# Mutations in an antibody Fv modelled against an ATP synthase delta/epsilon protein

The target is a Patescibacteria protein containing the N-terminal domain of the ATP synthase F1 delta/epsilon subunit.

Target sequence: MELQLTIRSREGVLFTDTVQSLTAKNSSGTFDILPEHENFITLVDESVAVTTSAGQRITIPISNALLKVSRNQVSIYLGIRK

Starting Fv: VH: QVQLQESGPGLVKPSETLSLTCTVSGGSVGENYYFWGWIRQPPGKGLEWIGSINDGRSTYYNPSLKSRVTISVDTSKNQFSLKMNSMTAADTAVYYCAREFYWIIEDSSGNLQLAPNYWGQGTLVTVSS VL: QSALTQPPSVSGAPGQRVAISCTGSSANIGSGNFVHWYQQLPRTAPKLLIYGNNKRPSGVPDRFSGSQSGTSASLVITGLQPEDEADYFCQSFDFSKKASVFGTGTKVTVL

Folding the sequences together gives this model.
Amino acid sequence: MELQLTIRSREGVLFTDTVQSLTAKNSSGTFDILPEHENFITLVDESVAVTTSAGQRITIPISNALLKVSRNQVSIYLGIRK
Amino acid sequence: QVQLQESGPGLVKPSETLSLTCTVSGGSVGENYYFWGWIRQPPGKGLEWIGSINDGRSTYYNPSLKSRVTISVDTSKNQFSLKMNSMTAADTAVYYCAREFYWIIEDSSGNLQLAPNYWGQGTLVTVSS
Amino acid sequence: QSALTQPPSVSGAPGQRVAISCTGSSANIGSGNFVHWYQQLPRTAPKLLIYGNNKRPSGVPDRFSGSQSGTSASLVITGLQPEDEADYFCQSFDFSKKASVFGTGTKVTVL
Repeated sequence: MELQLTIRSREGVLFTDTVQSLTAKNSSGTFDILPEHENFITLVDESVAVTTSAGQRITIPISNALLKVSRNQVSIYLGIRK
Repeated sequence: QVQLQESGPGLVKPSETLSLTCTVSGGSVGENYYFWGWIRQPPGKGLEWIGSINDGRSTYYNPSLKSRVTISVDTSKNQFSLKMNSMTAADTAVYYCAREFYWIIEDSSGNLQLAPNYWGQGTLVTVSS
Repeated sequence: QSALTQPPSVSGAPGQRVAISCTGSSANIGSGNFVHWYQQLPRTAPKLLIYGNNKRPSGVPDRFSGSQSGTSASLVITGLQPEDEADYFCQSFDFSKKASVFGTGTKVTVL
């Protein structure tokens, strides 16, 4: 079971992949998302780190972003103004 | 919608310095999740990366050009620029500016991935006496 | 060498399949580097076609696909269309040189 990740800006999708896991940072600290994670929405900043289906670990920069988890879908919206 | 526009002279004499500026609209050169790059293409030939800058982080240069290239950012004008010294006829090319999204592969070498996804229209620079 | 190697040209009839190879080294494709592909129509700036080896940006038709294995990458165009006639470039980041590198370019001709 894997996560479907989409990172969007106002110009469109910047990154999409099937990933094994995602690590992000919100105001409460660093957290992980694995498949079958409960639904939630949070503001994230700095970067997200993902483990791809191939097992590579990558770090993707973000700033002022909204992260939403729903049914193994992770959507990150860059450049969100509060 | 982000837009990039190159400006500068179309003709440069041998041994002189090329100065090009890329003006960014619909976005900010100060955003930390983009690099801003210069890429050139000699007429009828392939693409050659010159260098890329992330304001406040890093500047990377093509090693074969590094000794004569400087890339800089002016956040107050929302611009980034290329200076290339000691121009020769071999430097005649279309010069593109680009916004590049990036990520880092987490391994022992700190490996950057750059993908220019928005390009300016390009400006031809001819080096001729 | 600072360029990834591509065939100078490939051709096919409308509806056919063509493949473009991109050959590099352990430093620029073979160490888990990501390969990107660009389409350049005549007298225009390049456009991102494939990123991260095999991902299509929004608006790119699914007849374009990419793959990577060993020190090589491949772009495949199925159902070739007249508008696909263009130059195609691969690109990666060379970990040894700390430099972005483009392929030598491939002209696709639609017969």

The site spans target strand residues L14–D17 and Q56–P61, with nearby loop residues including E11, I62, S63 and L78. Numbering is sequential along each chain. All structures here are modelled, and every effect on binding is a prediction drawn from them. Each mutant is made from, and compared with, the current lead, initially the starting Fv.

## Heavy-chain Y102H

Y102, in CDR-H3, packs against target P61. Swapping in histidine is predicted to weaken binding. H102 keeps that contact, but heavy-chain W103 loses target F15. Tyrosine's larger ring may seat the loop better.

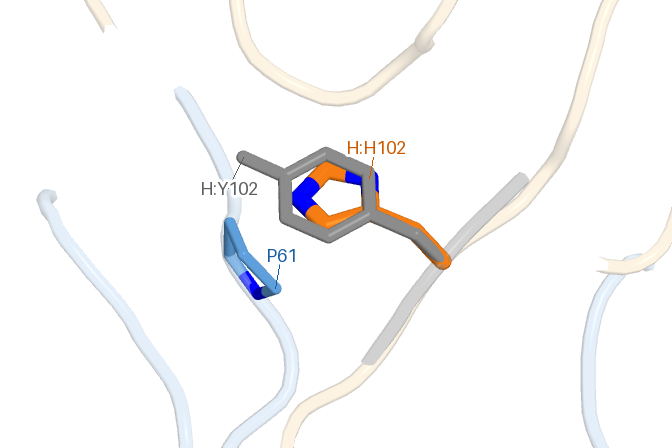
Heavy-chain Y102H beside target P61, with the old side chain gray, the new one orange and target residues blue. These views use one predicted model apiece and draw its polar contacts as dashes; only those that persist from model to model count as bonds in the text.

## Heavy-chain I105N + light-chain G32P

I105 grazes target Q56–I58, and G32 hydrogen-bonds through its backbone to Q56. In the modelled complex, this pair reduces affinity. N105 remains peripheral, while P32 loses the hydrogen bond, plausibly because proline restricts the backbone and lacks an amide hydrogen.

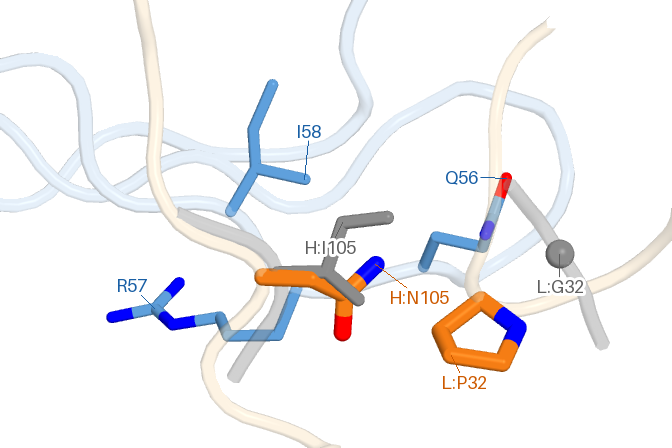
Heavy-chain I105N + light-chain G32P near target Q56, R57 and I58.

## Heavy-chain Y33V + I104T + light-chain G32F

Y33 covers target P61, I62, S63 and L78; I104 pairs backbones with T59, and G32 bonds to Q56. The combination is notable for sharply impairing predicted binding. No reliable binding mode emerges, so lost ring packing and crowding at light-chain 32 remain conjectures.

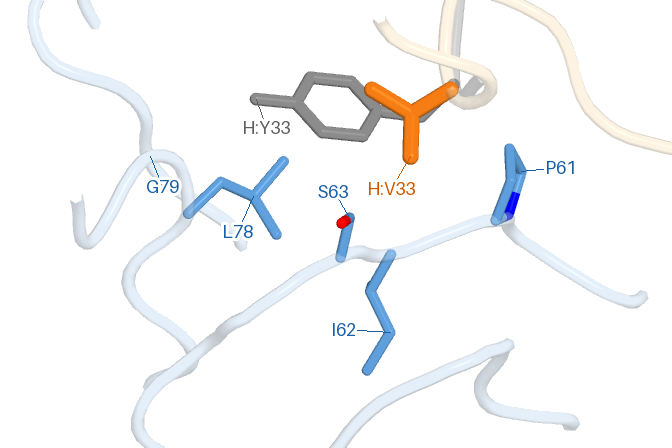
Heavy-chain Y33V with target P61, I62, S63, L78 and G79.

## Heavy-chain R99N + Y102I + light-chain Y51R

R99 forms a salt bridge with target E11, Y102 meets P61, and Y51 packs on F15 and bonds to the T16 backbone. These replacements should leave an equally good binder. The bridge disappears and R51 only skims the strand, while I102 retains P61. New contacts, including a backbone bond between heavy-chain V2 and target E11, may compensate.

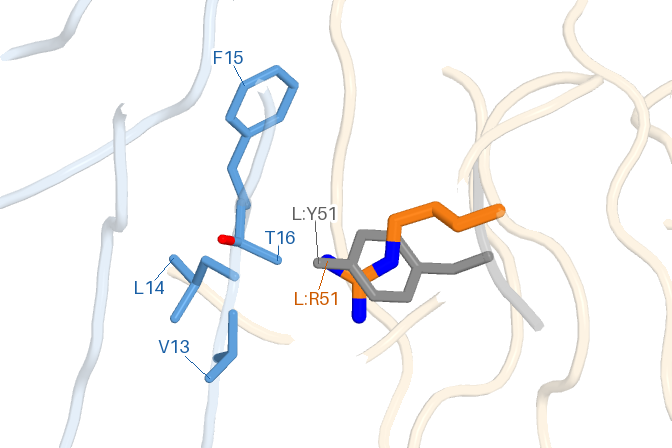
Light-chain Y51R beside target V13–T16.

## Heavy-chain Y34I + light-chain F34A

Y34 brushes target S9, E11 and L14, while F34 packs against Q56 and I58. The variant is computed to be affinity-neutral. Neither replacement holds a contact, suggesting that both rings are dispensable here.

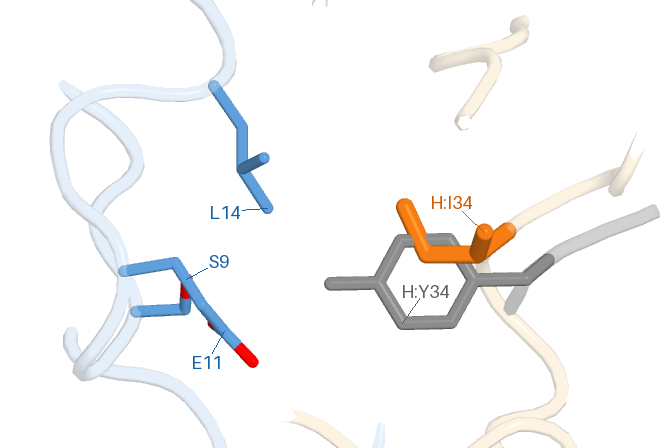
Heavy-chain Y34I near target S9, E11 and L14.

## Heavy-chain Y102M + E106D + light-chain Y51A

Y102 contacts target P61, E106 packs and hydrogen-bonds at R57 and T59, and Y51 engages F15 and T16. The trio stands out for greatly impairing modelled binding. M102 keeps P61, but D106 scarcely reaches R57, A51 loses contact and the Fv shifts. Loosening several anchors together may be the cause.

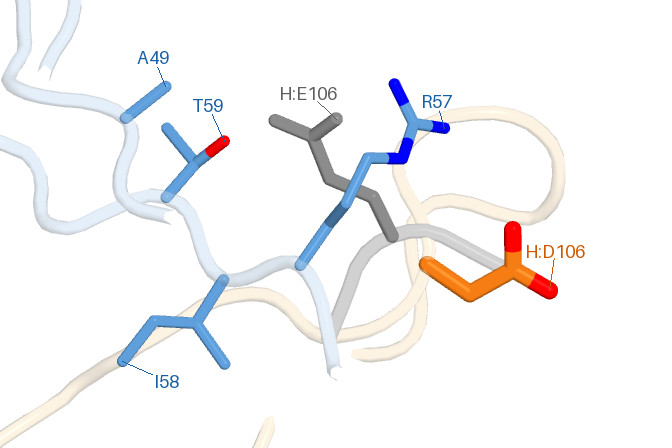
Heavy-chain E106D with target A49 and R57–T59.

## Light-chain G32L + F34L + K55H

G32 bonds to target Q56, F34 packs on Q56 and I58, and K55 forms a salt bridge with D17. Introducing all three mutations is expected to leave a far weaker binder. The complex cannot be modelled confidently. As with G32F, bulk replaces glycine, although neither mutant isolates that effect.

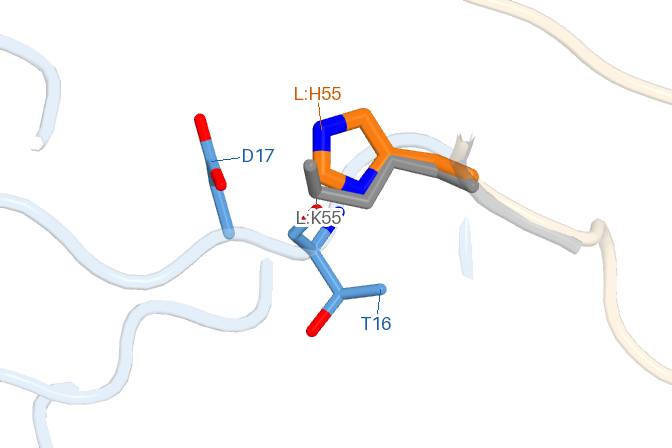
Light-chain K55H, laid onto the earlier design's pose, near target T16 and D17.

## Heavy-chain Y102R

Y102 rests on target P61. Arginine here is an affinity-reducing change in the model. It still reaches P61, but a flexible, charged side chain probably complements proline less well than tyrosine does.

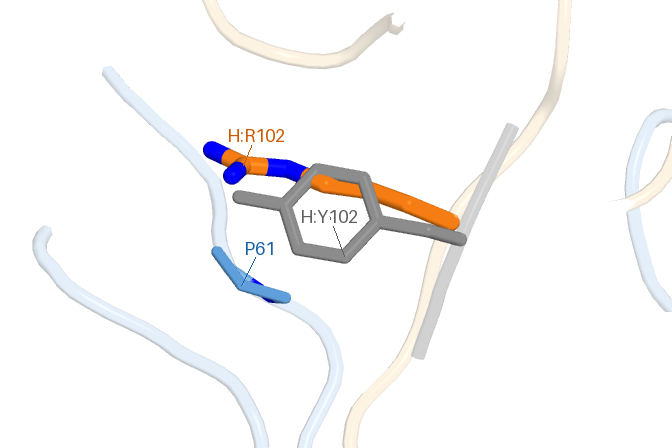
Heavy-chain Y102R beside target P61.

## Heavy-chain E106D + light-chain F34Y

E106 holds target R57 and T59, and F34 lies against Q56 and I58. The pair merits attention because it improves predicted binding, and it becomes the current lead. D106 has no stable contact, whereas Y34 packs on Q56 and adds a hydrogen bond to it. The new hydroxyl is a plausible explanation, though untested alone.

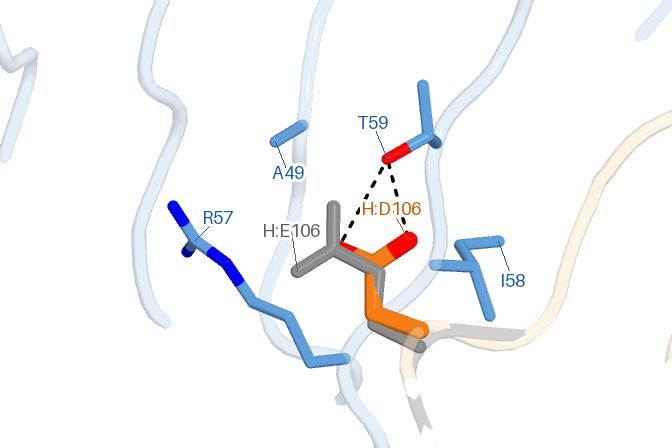
Heavy-chain E106D with target A49 and R57–T59.

## Heavy-chain A115M

A115, in CDR-H3, makes no lasting target contact. Swapping in methionine is predicted to give a stronger binder, and the mutation is carried forward. M115 only grazes target L14, but heavy-chain F101 now packs on L14 and F15, and V2 bonds to E11. Methionine may support the loop against this hydrophobic patch.

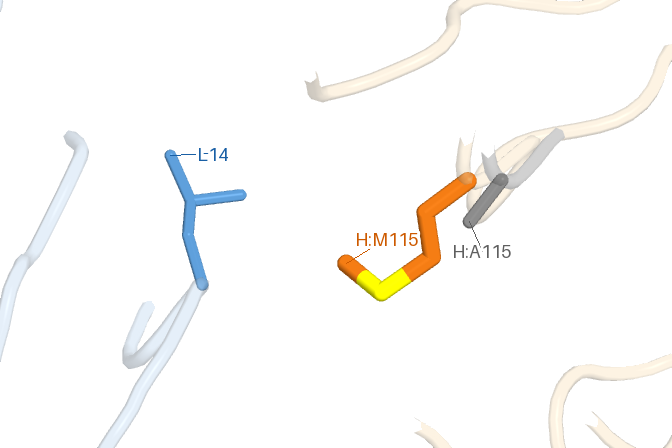
Heavy-chain A115M near target L14.

## Heavy-chain Y33H

Y33 covers target P61–S63 and L78 and, in the current lead, bonds to the G79 backbone. The histidine variant is modelled as affinity-neutral and is not retained. Only L78 packing survives, so the contacts do not explain this tolerance.

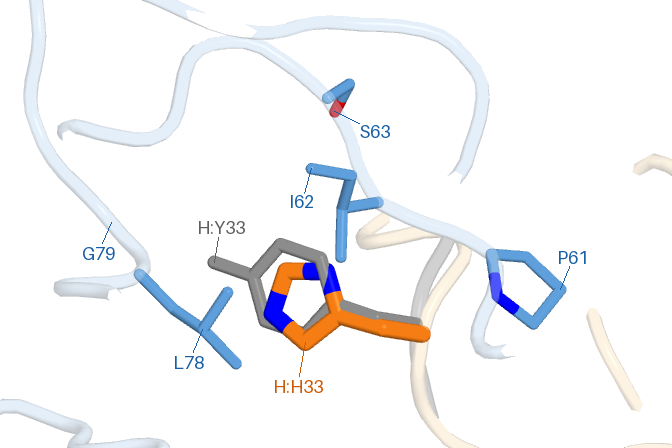
Heavy-chain Y33H with target P61, I62, S63, L78 and G79.

## Heavy-chain I104T + light-chain Y51D + F95S

I104 pairs backbones with target T59, Y51 engages F15 and T16, and F95 has no stable contact. This set is of interest because it improves computed binding, becoming the current lead. T104 preserves the pairing, while D51 and S95 make no firm contacts. Heavy-chain D106 now packs on target R57 and I58 and bonds to T59, perhaps outweighing packing lost at F15, D17 and Q56. No single mutation can be credited.

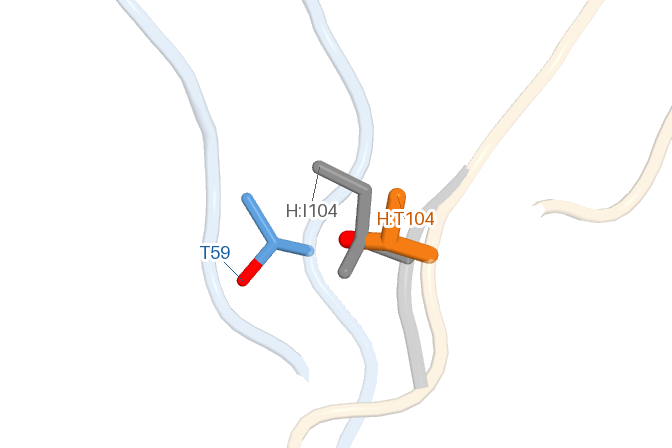
Heavy-chain I104T beside target T59.

## Heavy-chain F101W

F101 packs against target L14 and I60. Tryptophan is expected to leave a much weaker binder. It keeps both contacts and adds L78, so lost contacts are not the explanation; the larger ring may strain a snug fit.

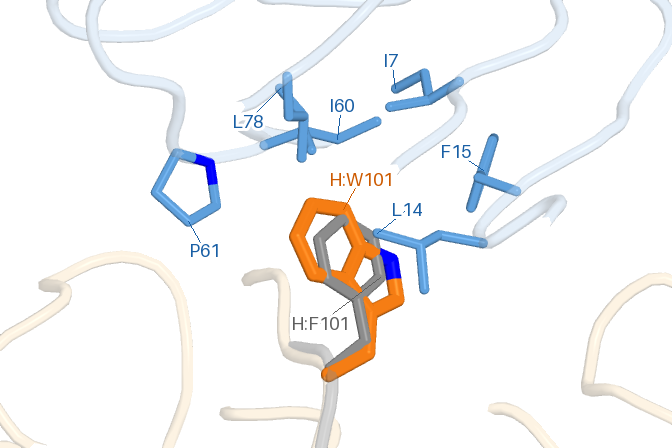
Heavy-chain F101W among target I7, L14, F15, I60, P61 and L78.

## Heavy-chain Y102H + light-chain D51Y

Y102 meets target P61, while D51 has no lasting contact. Together the mutations are predicted to reduce affinity. H102 retains P61 and Y51 recovers F15 and T16, but heavy-chain Y33 loses P61 and light-chain N53 loses T16 and D17. Given its earlier effect alone, Y102H may be responsible.

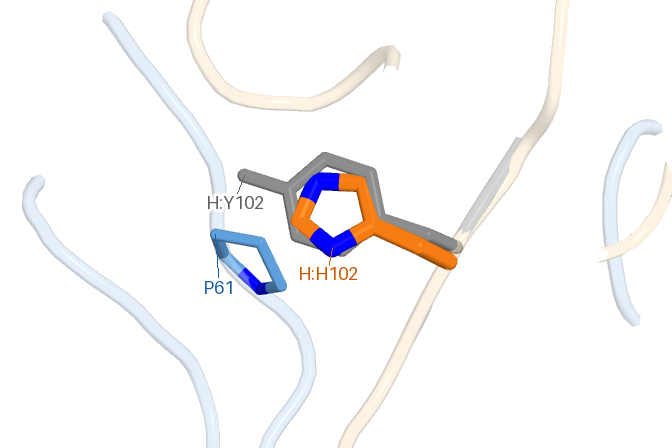
Heavy-chain Y102H beside target P61.

## Heavy-chain E31Y + Y102H + S108P

Of these residues, only Y102 steadily contacts the target, at P61. The combination is informative because predicted binding hardly moves, leaving the current lead in place. Y31 brushes target K82, H102 keeps P61 and P108 makes no firm contact. Heavy-chain N32 bonds to the target I62 backbone, but does so in the preceding mutant too, so any compensation for histidine is unexplained.

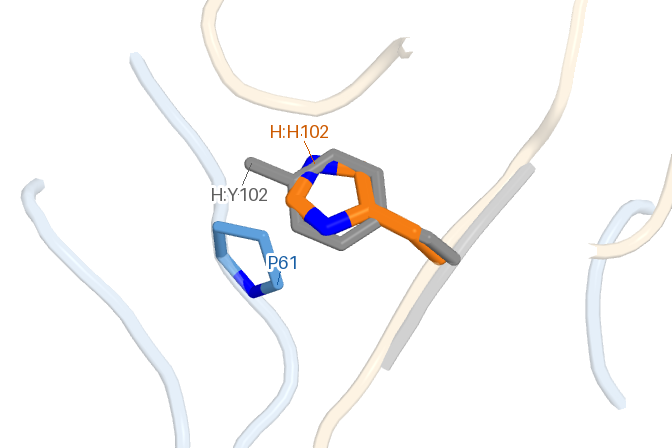
Heavy-chain Y102H with target P61.

## Heavy-chain E31Y + R57G

Neither residue holds a target contact. Swapping in both should leave an equally good binder, and neither is kept. The replacements also lack stable contacts, consistent with peripheral positions.

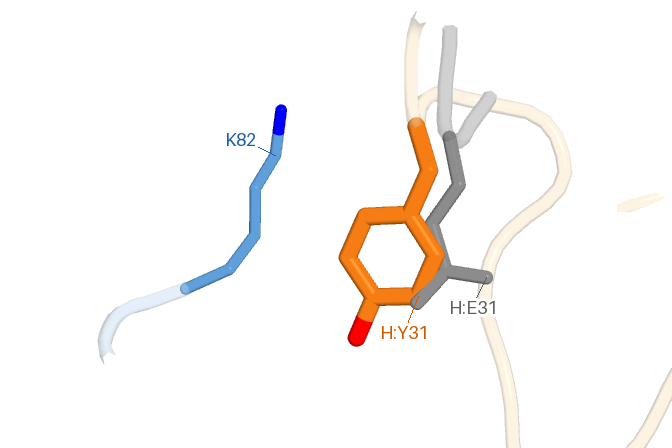
Heavy-chain E31Y near target K82.

## The resulting Fv and its interface

The best design carries heavy-chain I104T + E106D + A115M and light-chain F34Y + Y51D + F95S. Its interface is confidently modelled, and its predicted binding is far better than that of the starting Fv.

Final Fv: VH: QVQLQESGPGLVKPSETLSLTCTVSGGSVGENYYFWGWIRQPPGKGLEWIGSINDGRSTYYNPSLKSRVTISVDTSKNQFSLKMNSMTAADTAVYYCAREFYWTIDDSSGNLQLMPNYWGQGTLVTVSS VL: QSALTQPPSVSGAPGQRVAISCTGSSANIGSGNYVHWYQQLPRTAPKLLIDGNNKRPSGVPDRFSGSQSGTSASLVITGLQPEDEADYFCQSFDSSKKASVFGTGTKVTVL

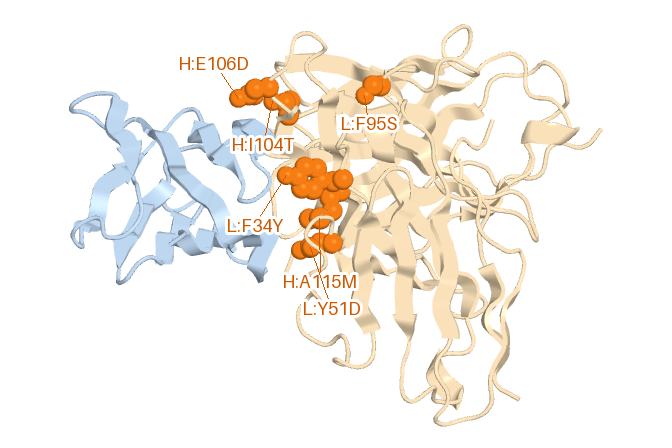
The final complex, with the target pale blue, the Fv pale orange and side chains that differ from the start as orange spheres.

The predictions favor a CDR-H3 that pairs its backbone with target R57 and T59 through heavy-chain D106 and T104. Beside it, aromatic side chains cover the hydrophobic face: heavy-chain F101 on target L14 and I60, W103 on F15, I58 and I60, and Y102 on P61. Methionine is preferred to alanine at heavy-chain 115, apparently as support.

At the edges, the models favor hydrogen bonds to target Q56 from light-chain G32 and Y34, and to T16 from light-chain N53. Heavy-chain R99 supplies a salt bridge to target E11, although its loss is tolerated in one combination. Heavy-chain 33 accepts tyrosine or histidine against target L78.

The changes to avoid are tryptophan at heavy-chain 101 and histidine or arginine alone at 102. Replacing light-chain G32 is also suspect, since every combination that does so lowers predicted affinity.